The target is a Kazal-like domain-containing protein from a Flavobacteriaceae bacterium.

Target sequence: MKKIILLFLFISFIFSCSNTDDVSKTPEIKGQYILQNVSCFCNLDNYDFTKNQLWFFPEQDLLVSKGDINDGIFISKPNEPSKFLIYDGVLTLNDNEREYTIEAKQNEIILSYIDNPNIADDEITYVFKKGNAEIECINPKAISIDTMCTKEYDPVCGCDGYTYSNPCVAKNYGVSSYKMGECSN

Starting design, a 64-residue minibinder: MEYVFRDAAGEVRAILDEDGDPLYVDEGRPLTFSQEEIRAIPDPKARLLLREFLKKYDEALAAQ

Backbone model:
Amino acid sequence: MKKIILLFLFISFIFSCSNTDDVSKTPEIKGQYILQNVSCFCNLDNYDFTKNQLWFFPEQDLLVSKGDINDGIFISKPNEPSKFLIYDGVLTLNDNEREYTIEAKQNEIILSYIDNPNIADDEITYVFKKGNAEIECINPKAISIDTMCTKEYDPVCGCDGYTYSNPCVAKNYGVSSYKMGECSN
Amino acid sequence: MEYVFRDAAGEVRAILDEDGDPLYVDEGRPLTFSQEEIRAIPDPKARLLLREFLKKYDEALAAQ
């Protein structure tokens, strides 16, 4: 009799794969999100925020940021898949231990940088809009930015909306499809 | 290595191993931590492990 009770409690803990059907909860955050605005005590006048993207791959628990290579990283190191967790309105990234408040709407996410040791006026808020690219455009497991490519300039426009210097580079950045030539403005 | 999580009264509520697997969970009452309580934990790895565990825990309860 007591052995059966222990098995039941143990089984309850391991049945964590089921999802709740709760429409009032945060919508699933999946696929491409394009940066629209940054609110900070900083000078970003005339900056084209749409050069920056977050890609969420929830089935793999991976996040990939993409940005203008010359501008660096807003959320995480570009084109390096990062393990992420969203729990109770907080996004955490495994690679840099940052915590963001995350609010999800139908076609928008808003991130706020939480970590502030004693500089309370340095809060940064990021507004992203859902992009139109298919989630299969980027294969996060195929990203290999250190793999050698020729230096030939033979530009392609990736399905993610970035111009890559040649097809080899696009593939190393996880791009599954592209058109020859630079992306249109 | 073990990560010990206490409530405000100092009572142990959960113990997780290095991989975030439960070694002990106080089953006498529902396991809850507010984000304020979690953020008060100094070690970022401990905070991550606790959030990962609480997500699975909440999902398991909701699946009943």

All structures and binding effects described here are predictions from computer models of the complex, not measurements.

Round 1 makes the substitution K45R in the binder's second helix, where the lysine has no persistent contact with the target. The variant is predicted to bind better than the starting design. R45 only grazes target E97, but the binder settles into a new position in which its R51 rests against target V90, its E52 hydrogen-bonds to target N94 and its K55 lies against target L85. The gain may owe more to this repositioning than to the arginine's own contact. K45R is carried forward.

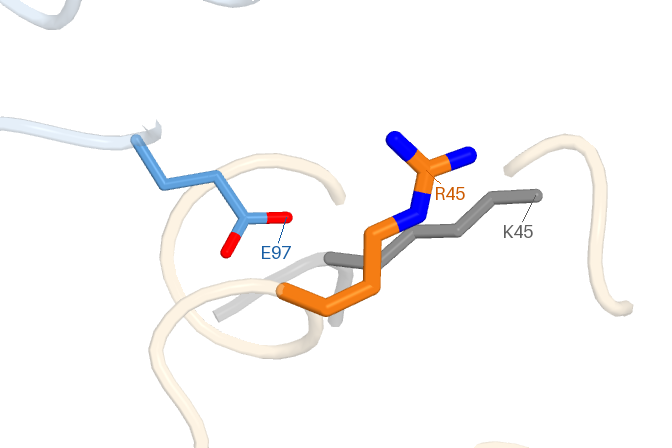
K45R beside target E97, with the old side chain in gray, the new one in orange and target residues in blue. Throughout, dashed lines are the polar contacts of just the one model drawn; the text counts only contacts that most of the models share.

Round 2 combines R39I in the first helix with L48A in the second. R39 lies against target I114 and P117, and L48 against target T92 and N94. Computed binding goes down sharply, and neither substitution is kept. I39 still reaches target I114, but A48 has no lasting contact, and binder E52 loses its hold on target L85 and N94. Shrinking the leucine may leave a gap that loosens this part of the helix, although its effect cannot be separated from that of R39I.

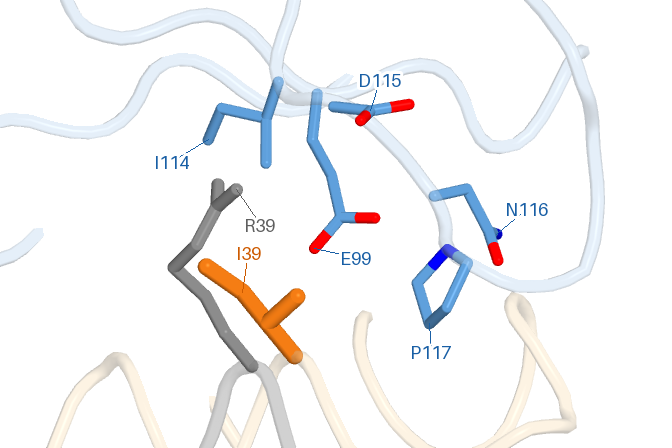
R39I with target E99, I114, D115, N116 and P117.

In round 3, Q35M replaces a first-helix glutamine that hydrogen-bonds to target D88 and the backbone of target Y87, while also packing against D88 and V90. Predicted affinity decreases greatly relative to the best design so far. The model cannot place this variant reliably, so its contacts are unknown. Methionine is similar in length to glutamine but cannot donate a side-chain hydrogen bond, which suggests that this edge of the site needs a polar partner. Q35 stays.

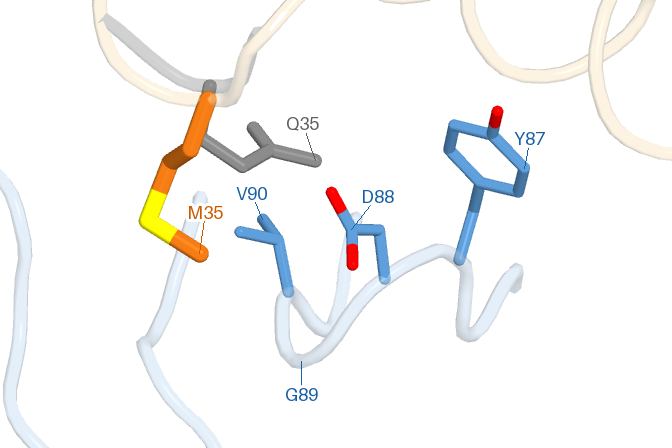
Q35M overlaid on the earlier design's pose, near target Y87, D88, G89 and V90.

Round 4 tests R51W in the middle of the second helix. The arginine lies across target Y87 and V90 and forms a salt bridge with target E99. The substitution is predicted to destabilize the complex severely and is dropped. No dependable binding arrangement emerges. Tryptophan offers plenty of nonpolar surface, but its rigid, uncharged ring probably cannot both fit between these residues and satisfy the glutamate.

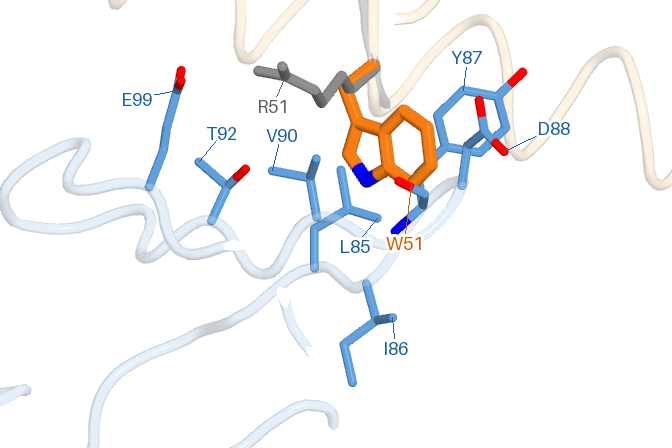
R51W overlaid on the earlier design's pose, among target L85, I86, Y87, D88, V90, T92 and E99.

Round 5 introduces D58I farther along the same helix, where the aspartate both touches and hydrogen-bonds to target Y87. The predicted effect is negative. I58 remains against the tyrosine, but the hydrogen bond disappears and the binder shifts. Nonpolar contact alone seems a poor replacement for a group that can accept a hydrogen bond from the tyrosine, and D58 is retained.

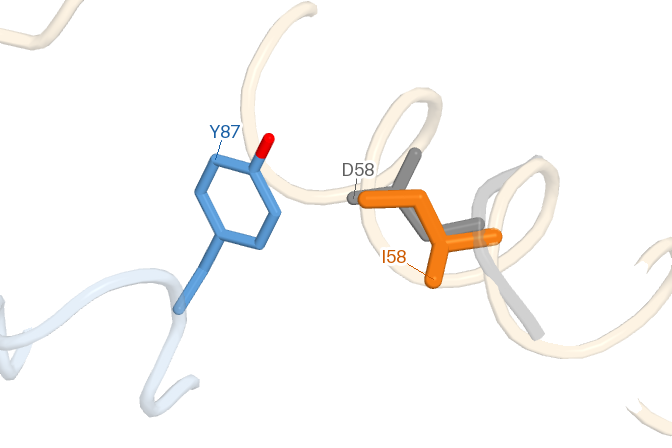
D58I next to target Y87, with the old binder overlaid on the new pose.

Round 6 pairs R51K with K55A. R51 contacts target Y87, V90 and E99, while K55, one helical turn away, rests on target L85 and Y87. The variant is predicted to bind far worse than the best design so far and is set aside. Its placement on the target is too uncertain to describe. Both substitutions shorten side chains that cover target Y87, which could weaken the middle of the interface, but this round cannot divide the loss between them.

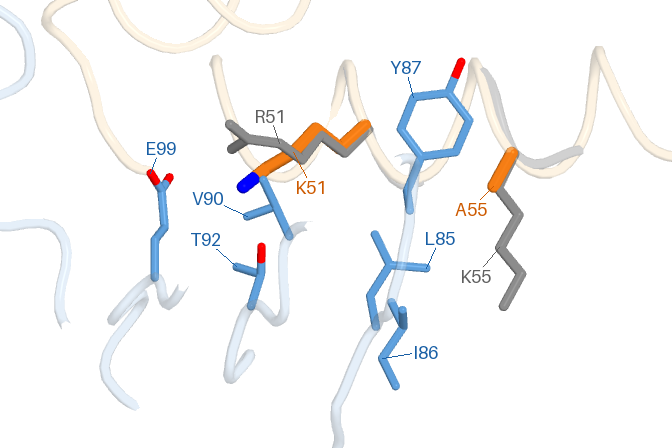
R51K and K55A overlaid on the earlier design's pose, with target L85, I86, Y87, V90, T92 and E99.

In round 7, P44R replaces a proline near the start of the second helix that touches target E97. Computed binding is essentially unchanged. R44 preserves that contact and adds a salt bridge to target D115. A salt bridge at the rim of an interface often yields little, because water already solvates both charges well, and that may be the case here. The design keeps P44.

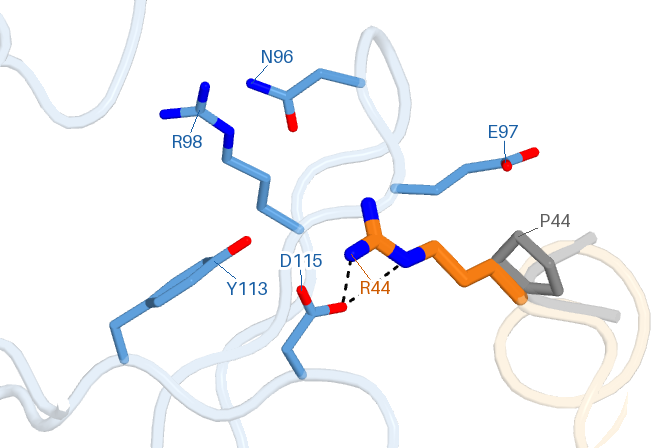
P44R with target N96, E97, R98, Y113 and D115.

Round 8 makes R47T, replacing a second-helix arginine that lies against target E99 and forms a salt bridge with it. Predicted affinity decreases steeply, and the model finds no convincing pose. Threonine is short and neutral, so it is unlikely to reach or compensate the glutamate, and its branched side chain is also less suited to a helix. Target E99 appears to need binder R47 as well as R51, and the substitution is discarded.

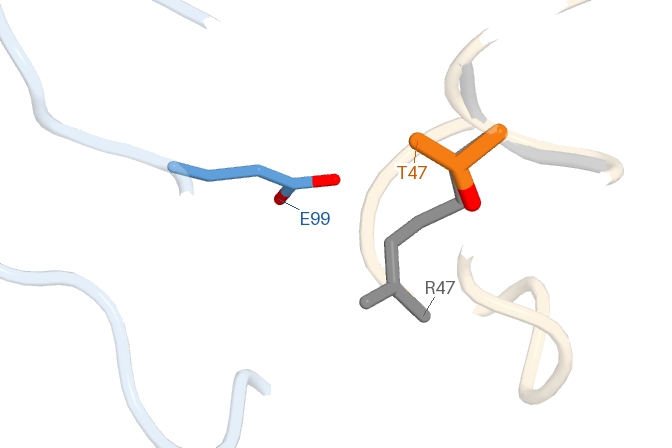
R47T overlaid on the earlier design's pose, beside target E99.

Round 9 combines M1Q and R39Q. M1, at the binder's flexible N terminus, makes no regular contact with the target, whereas R39 rests against target I114 and P117. Together the substitutions are predicted to stabilize the complex. Q39 forms a hydrogen bond to target E99, Q1 remains free of the target, and binder Q35 loses its packing against target D88. The new hydrogen bond is the more plausible source of the gain, perhaps because a neutral donor can approach E99 without repelling the binder arginines already there. Neither substitution is tested alone, and both are carried forward.

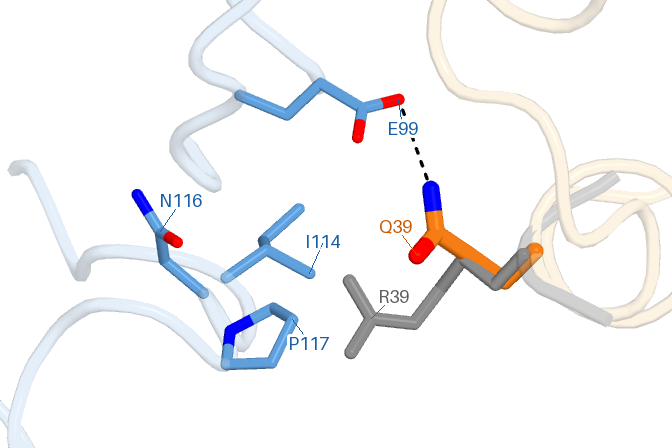
R39Q with target E99, I114, N116 and P117.

Round 10 tests L54Q at a second-helix leucine that sits against target Y87. Computed binding goes down. Q54 still touches the tyrosine and now hydrogen-bonds to it, while the binder moves and its Q35 regains contact with target D88. Despite these additions, a polar amide seems to serve less well than a hydrophobic side chain beside the aromatic ring. L54 is retained.

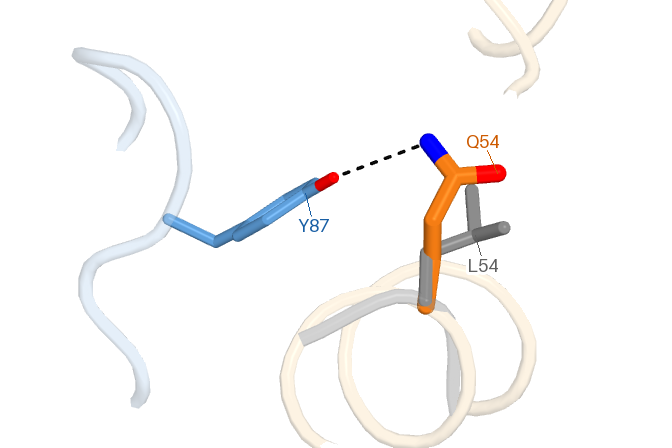
L54Q next to target Y87, with the old binder overlaid on the new pose.

Round 11 introduces Q35R. In the best design so far, the glutamine only brushes target D88 and V90. Predicted affinity increases. R35 hydrogen-bonds to the backbone of target D88 and lies along G89 and V90, and an accompanying shift brings binder Q39 against target I114. Arginine probably suits this loop because it combines reach with hydrogen-bond donors, the latter being what methionine lacks. Q35R joins the substitutions carried forward.

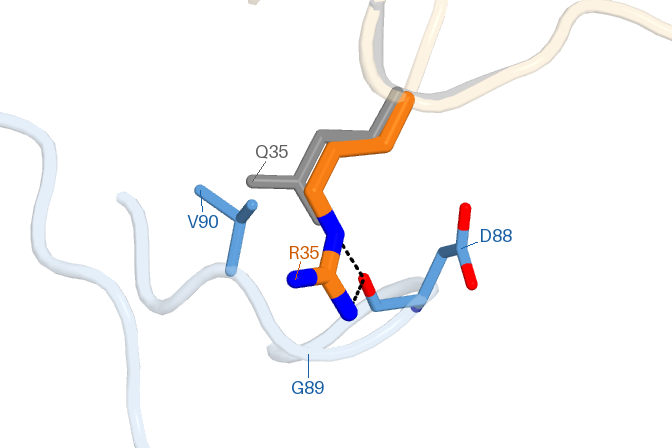
Q35R with target D88, G89 and V90, with the old binder overlaid on the new pose.

In round 12, R51H replaces the arginine that spans target Y87 and V90 and pairs with target E99. The predicted effect is strongly negative, and the variant has no well-defined position on the target. Histidine is shorter than arginine and mostly uncharged at neutral pH, so it probably reproduces neither the extended packing nor the salt bridge. R51 stays.

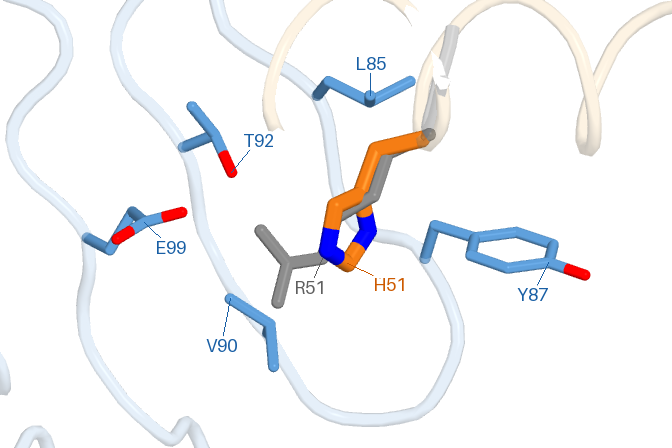
R51H overlaid on the earlier design's pose, among target L85, Y87, V90, T92 and E99.

Round 13 makes R45K, restoring the starting residue at a position where arginine now rests against target E97. The variant is predicted to bind about as well as the best design so far. K45 makes only a glancing contact with the glutamate. Either positive side chain appears adequate in this background, and the contacts do not explain why the same choice matters in round 1. R45 is kept.

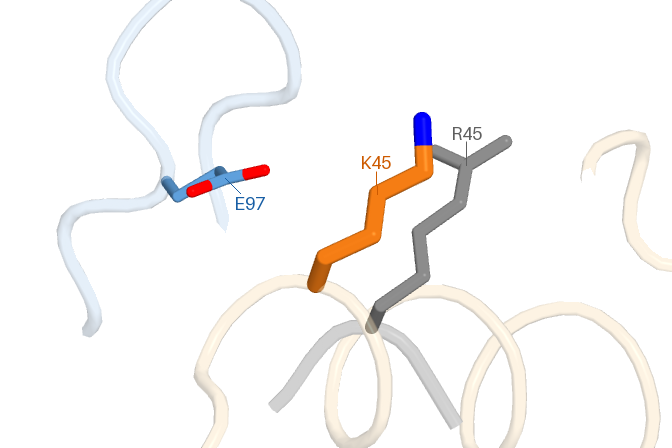
R45K beside target E97.

Round 14 tests R45E at the same position, again replacing the arginine next to target E97. This substitution is predicted to destabilize the complex. E45 hydrogen-bonds to target N96 instead, the binder shifts, and its R47 no longer packs against target E99. Since lysine and arginine are both accepted here, the likely cause is repulsion between the new negative charge and an acidic stretch of the target. R45E is not adopted.

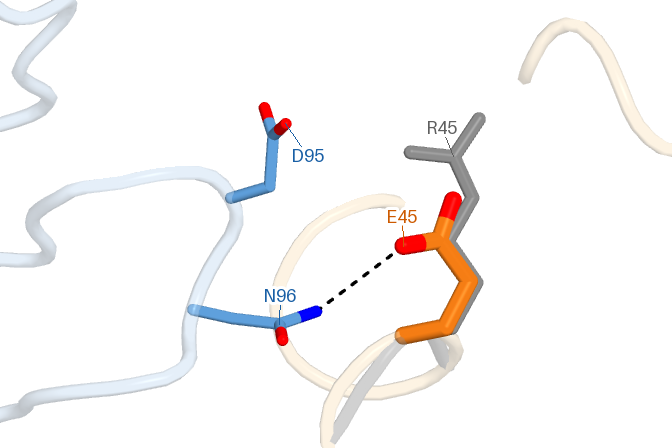
R45E with target D95 and N96, with the old binder overlaid on the new pose.

Round 15 introduces Q39S, replacing the glutamine that hydrogen-bonds to target E99 and touches target I114. Predicted affinity decreases. S39 keeps neither interaction and makes only faint contact with target P117. Serine can donate a hydrogen bond but is apparently too short to deliver it to the glutamate, so Q39 remains.

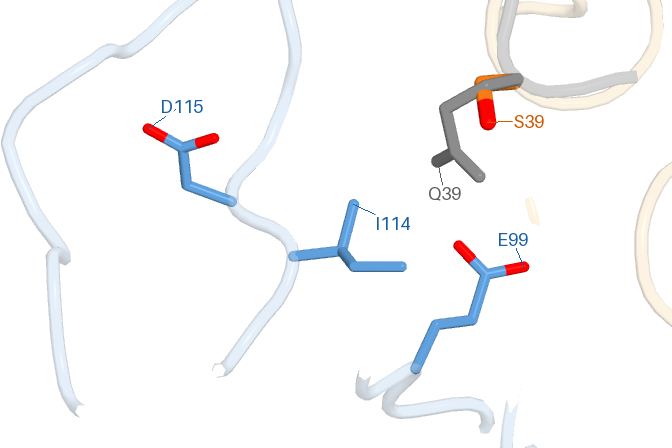
Q39S with target E99, I114 and D115.

Round 16 combines R35A and L54V. R35 binds the backbone of target D88 and lies against G89 and V90, while L54 contacts target Y87. Computed binding goes down by a wide margin, and the model gives no trustworthy arrangement for the complex. Alanine removes the arginine's reach and donors, and valine may be too short to cover the tyrosine well. Either or both could account for the loss, and neither is kept.

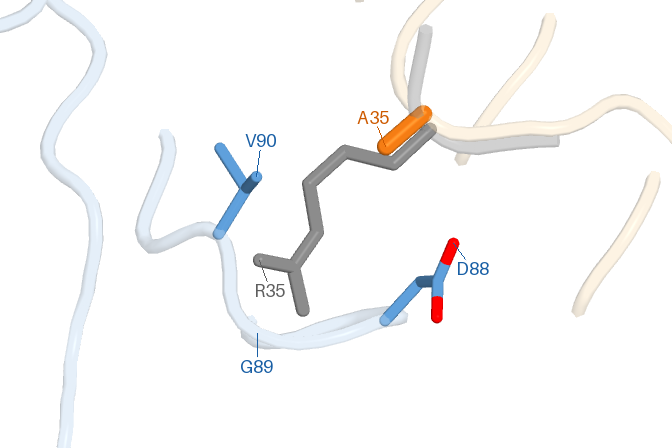
R35A with target D88, G89 and V90.

In round 17, Q39K replaces the glutamine that links the first helix to target E99 and I114. The variant is predicted to bind worse. K39 touches target I114 but does not bond to E99, despite its opposite charge, and as the binder shifts its R35 loses contact with target G89. Lysine thus resembles the original arginine, which also misses the glutamate. Position 39 seems to depend on a well-placed hydrogen bond more than on positive charge, and Q39 is retained.

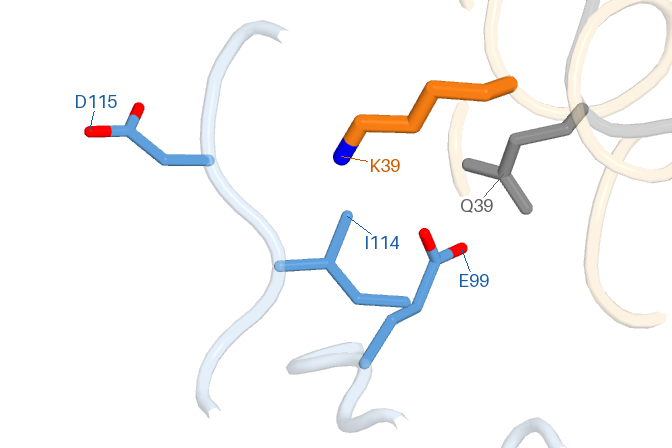
Q39K with target E99, I114 and D115.

Round 18 makes R51K on its own, replacing the arginine that contacts target Y87 and V90 and forms a salt bridge with target E99. Predicted affinity decreases markedly. K51 preserves the salt bridge and the Y87 contact and adds a hydrogen bond to target T92, but it no longer touches V90. The binder also moves, so that its R35 leaves target G89 and its R47 stops packing against target E99. Charge alone is apparently insufficient, and arginine's broad, flat guanidinium group may be what holds the neighboring contacts in register. This substitution could therefore explain the loss in round 6 without any contribution from K55A. It is not kept.

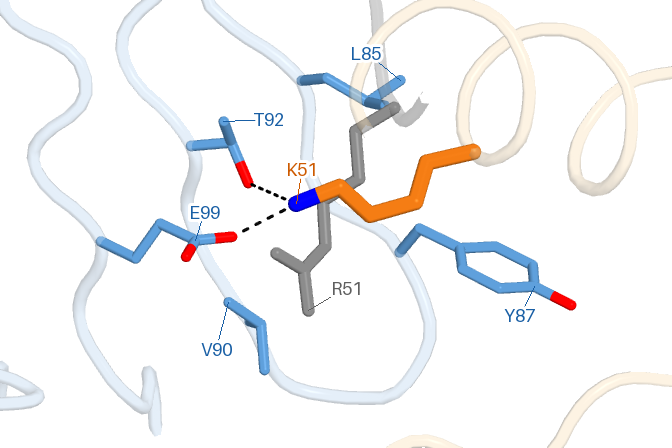
R51K among target L85, Y87, V90, T92 and E99.

The best design overall is the one from round 11, which carries M1Q, Q35R, R39Q and K45R. It is predicted to bind far better than the starting design, and its interface is modelled with confidence.

Final design: QEYVFRDAAGEVRAILDEDGDPLYVDEGRPLTFSREEIQAIPDPRARLLLREFLKKYDEALAAQ

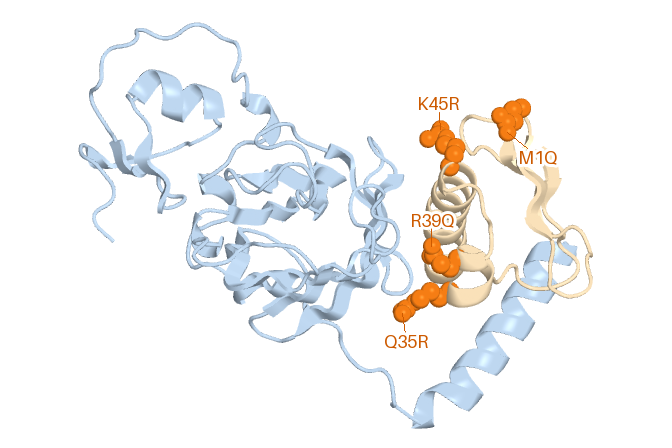
The final complex, with the target in pale blue, the binder in pale orange and side chains that differ from the starting design as orange spheres.

The predictions favor a binder organized around target E99 and Y87. At E99, they call for arginines at binder positions 47 and 51, supported by a neutral hydrogen-bond donor of glutamine's length at 39. Position 51 is especially demanding, because its arginine also covers target Y87 and V90, and lysine, histidine and tryptophan are all poor replacements. Around target Y87, the models prefer a hydrophobic leucine at binder position 54 and a hydrogen-bond acceptor, aspartate, at 58. The target loop at D88 and G89 is best served by a long donor, arginine, at binder position 35, while position 45, beside target E97, accepts either arginine or lysine.

Binder L48 against target T92 and N94, K55 against target L85 and Y87, and E52 against target K83, L85 and N94 complete the modelled interface, although none is tested individually. The predictions argue against a negative charge at binder position 45, against shortening the side chains that reach target E99, and against nonpolar replacements for the hydrogen-bonding residues at 35 and 58. They also give no reason to add polar contacts for their own sake, since a new salt bridge from position 44 brings no computed gain and new hydrogen bonds from 45, 51 and 54 all accompany weaker predicted binding.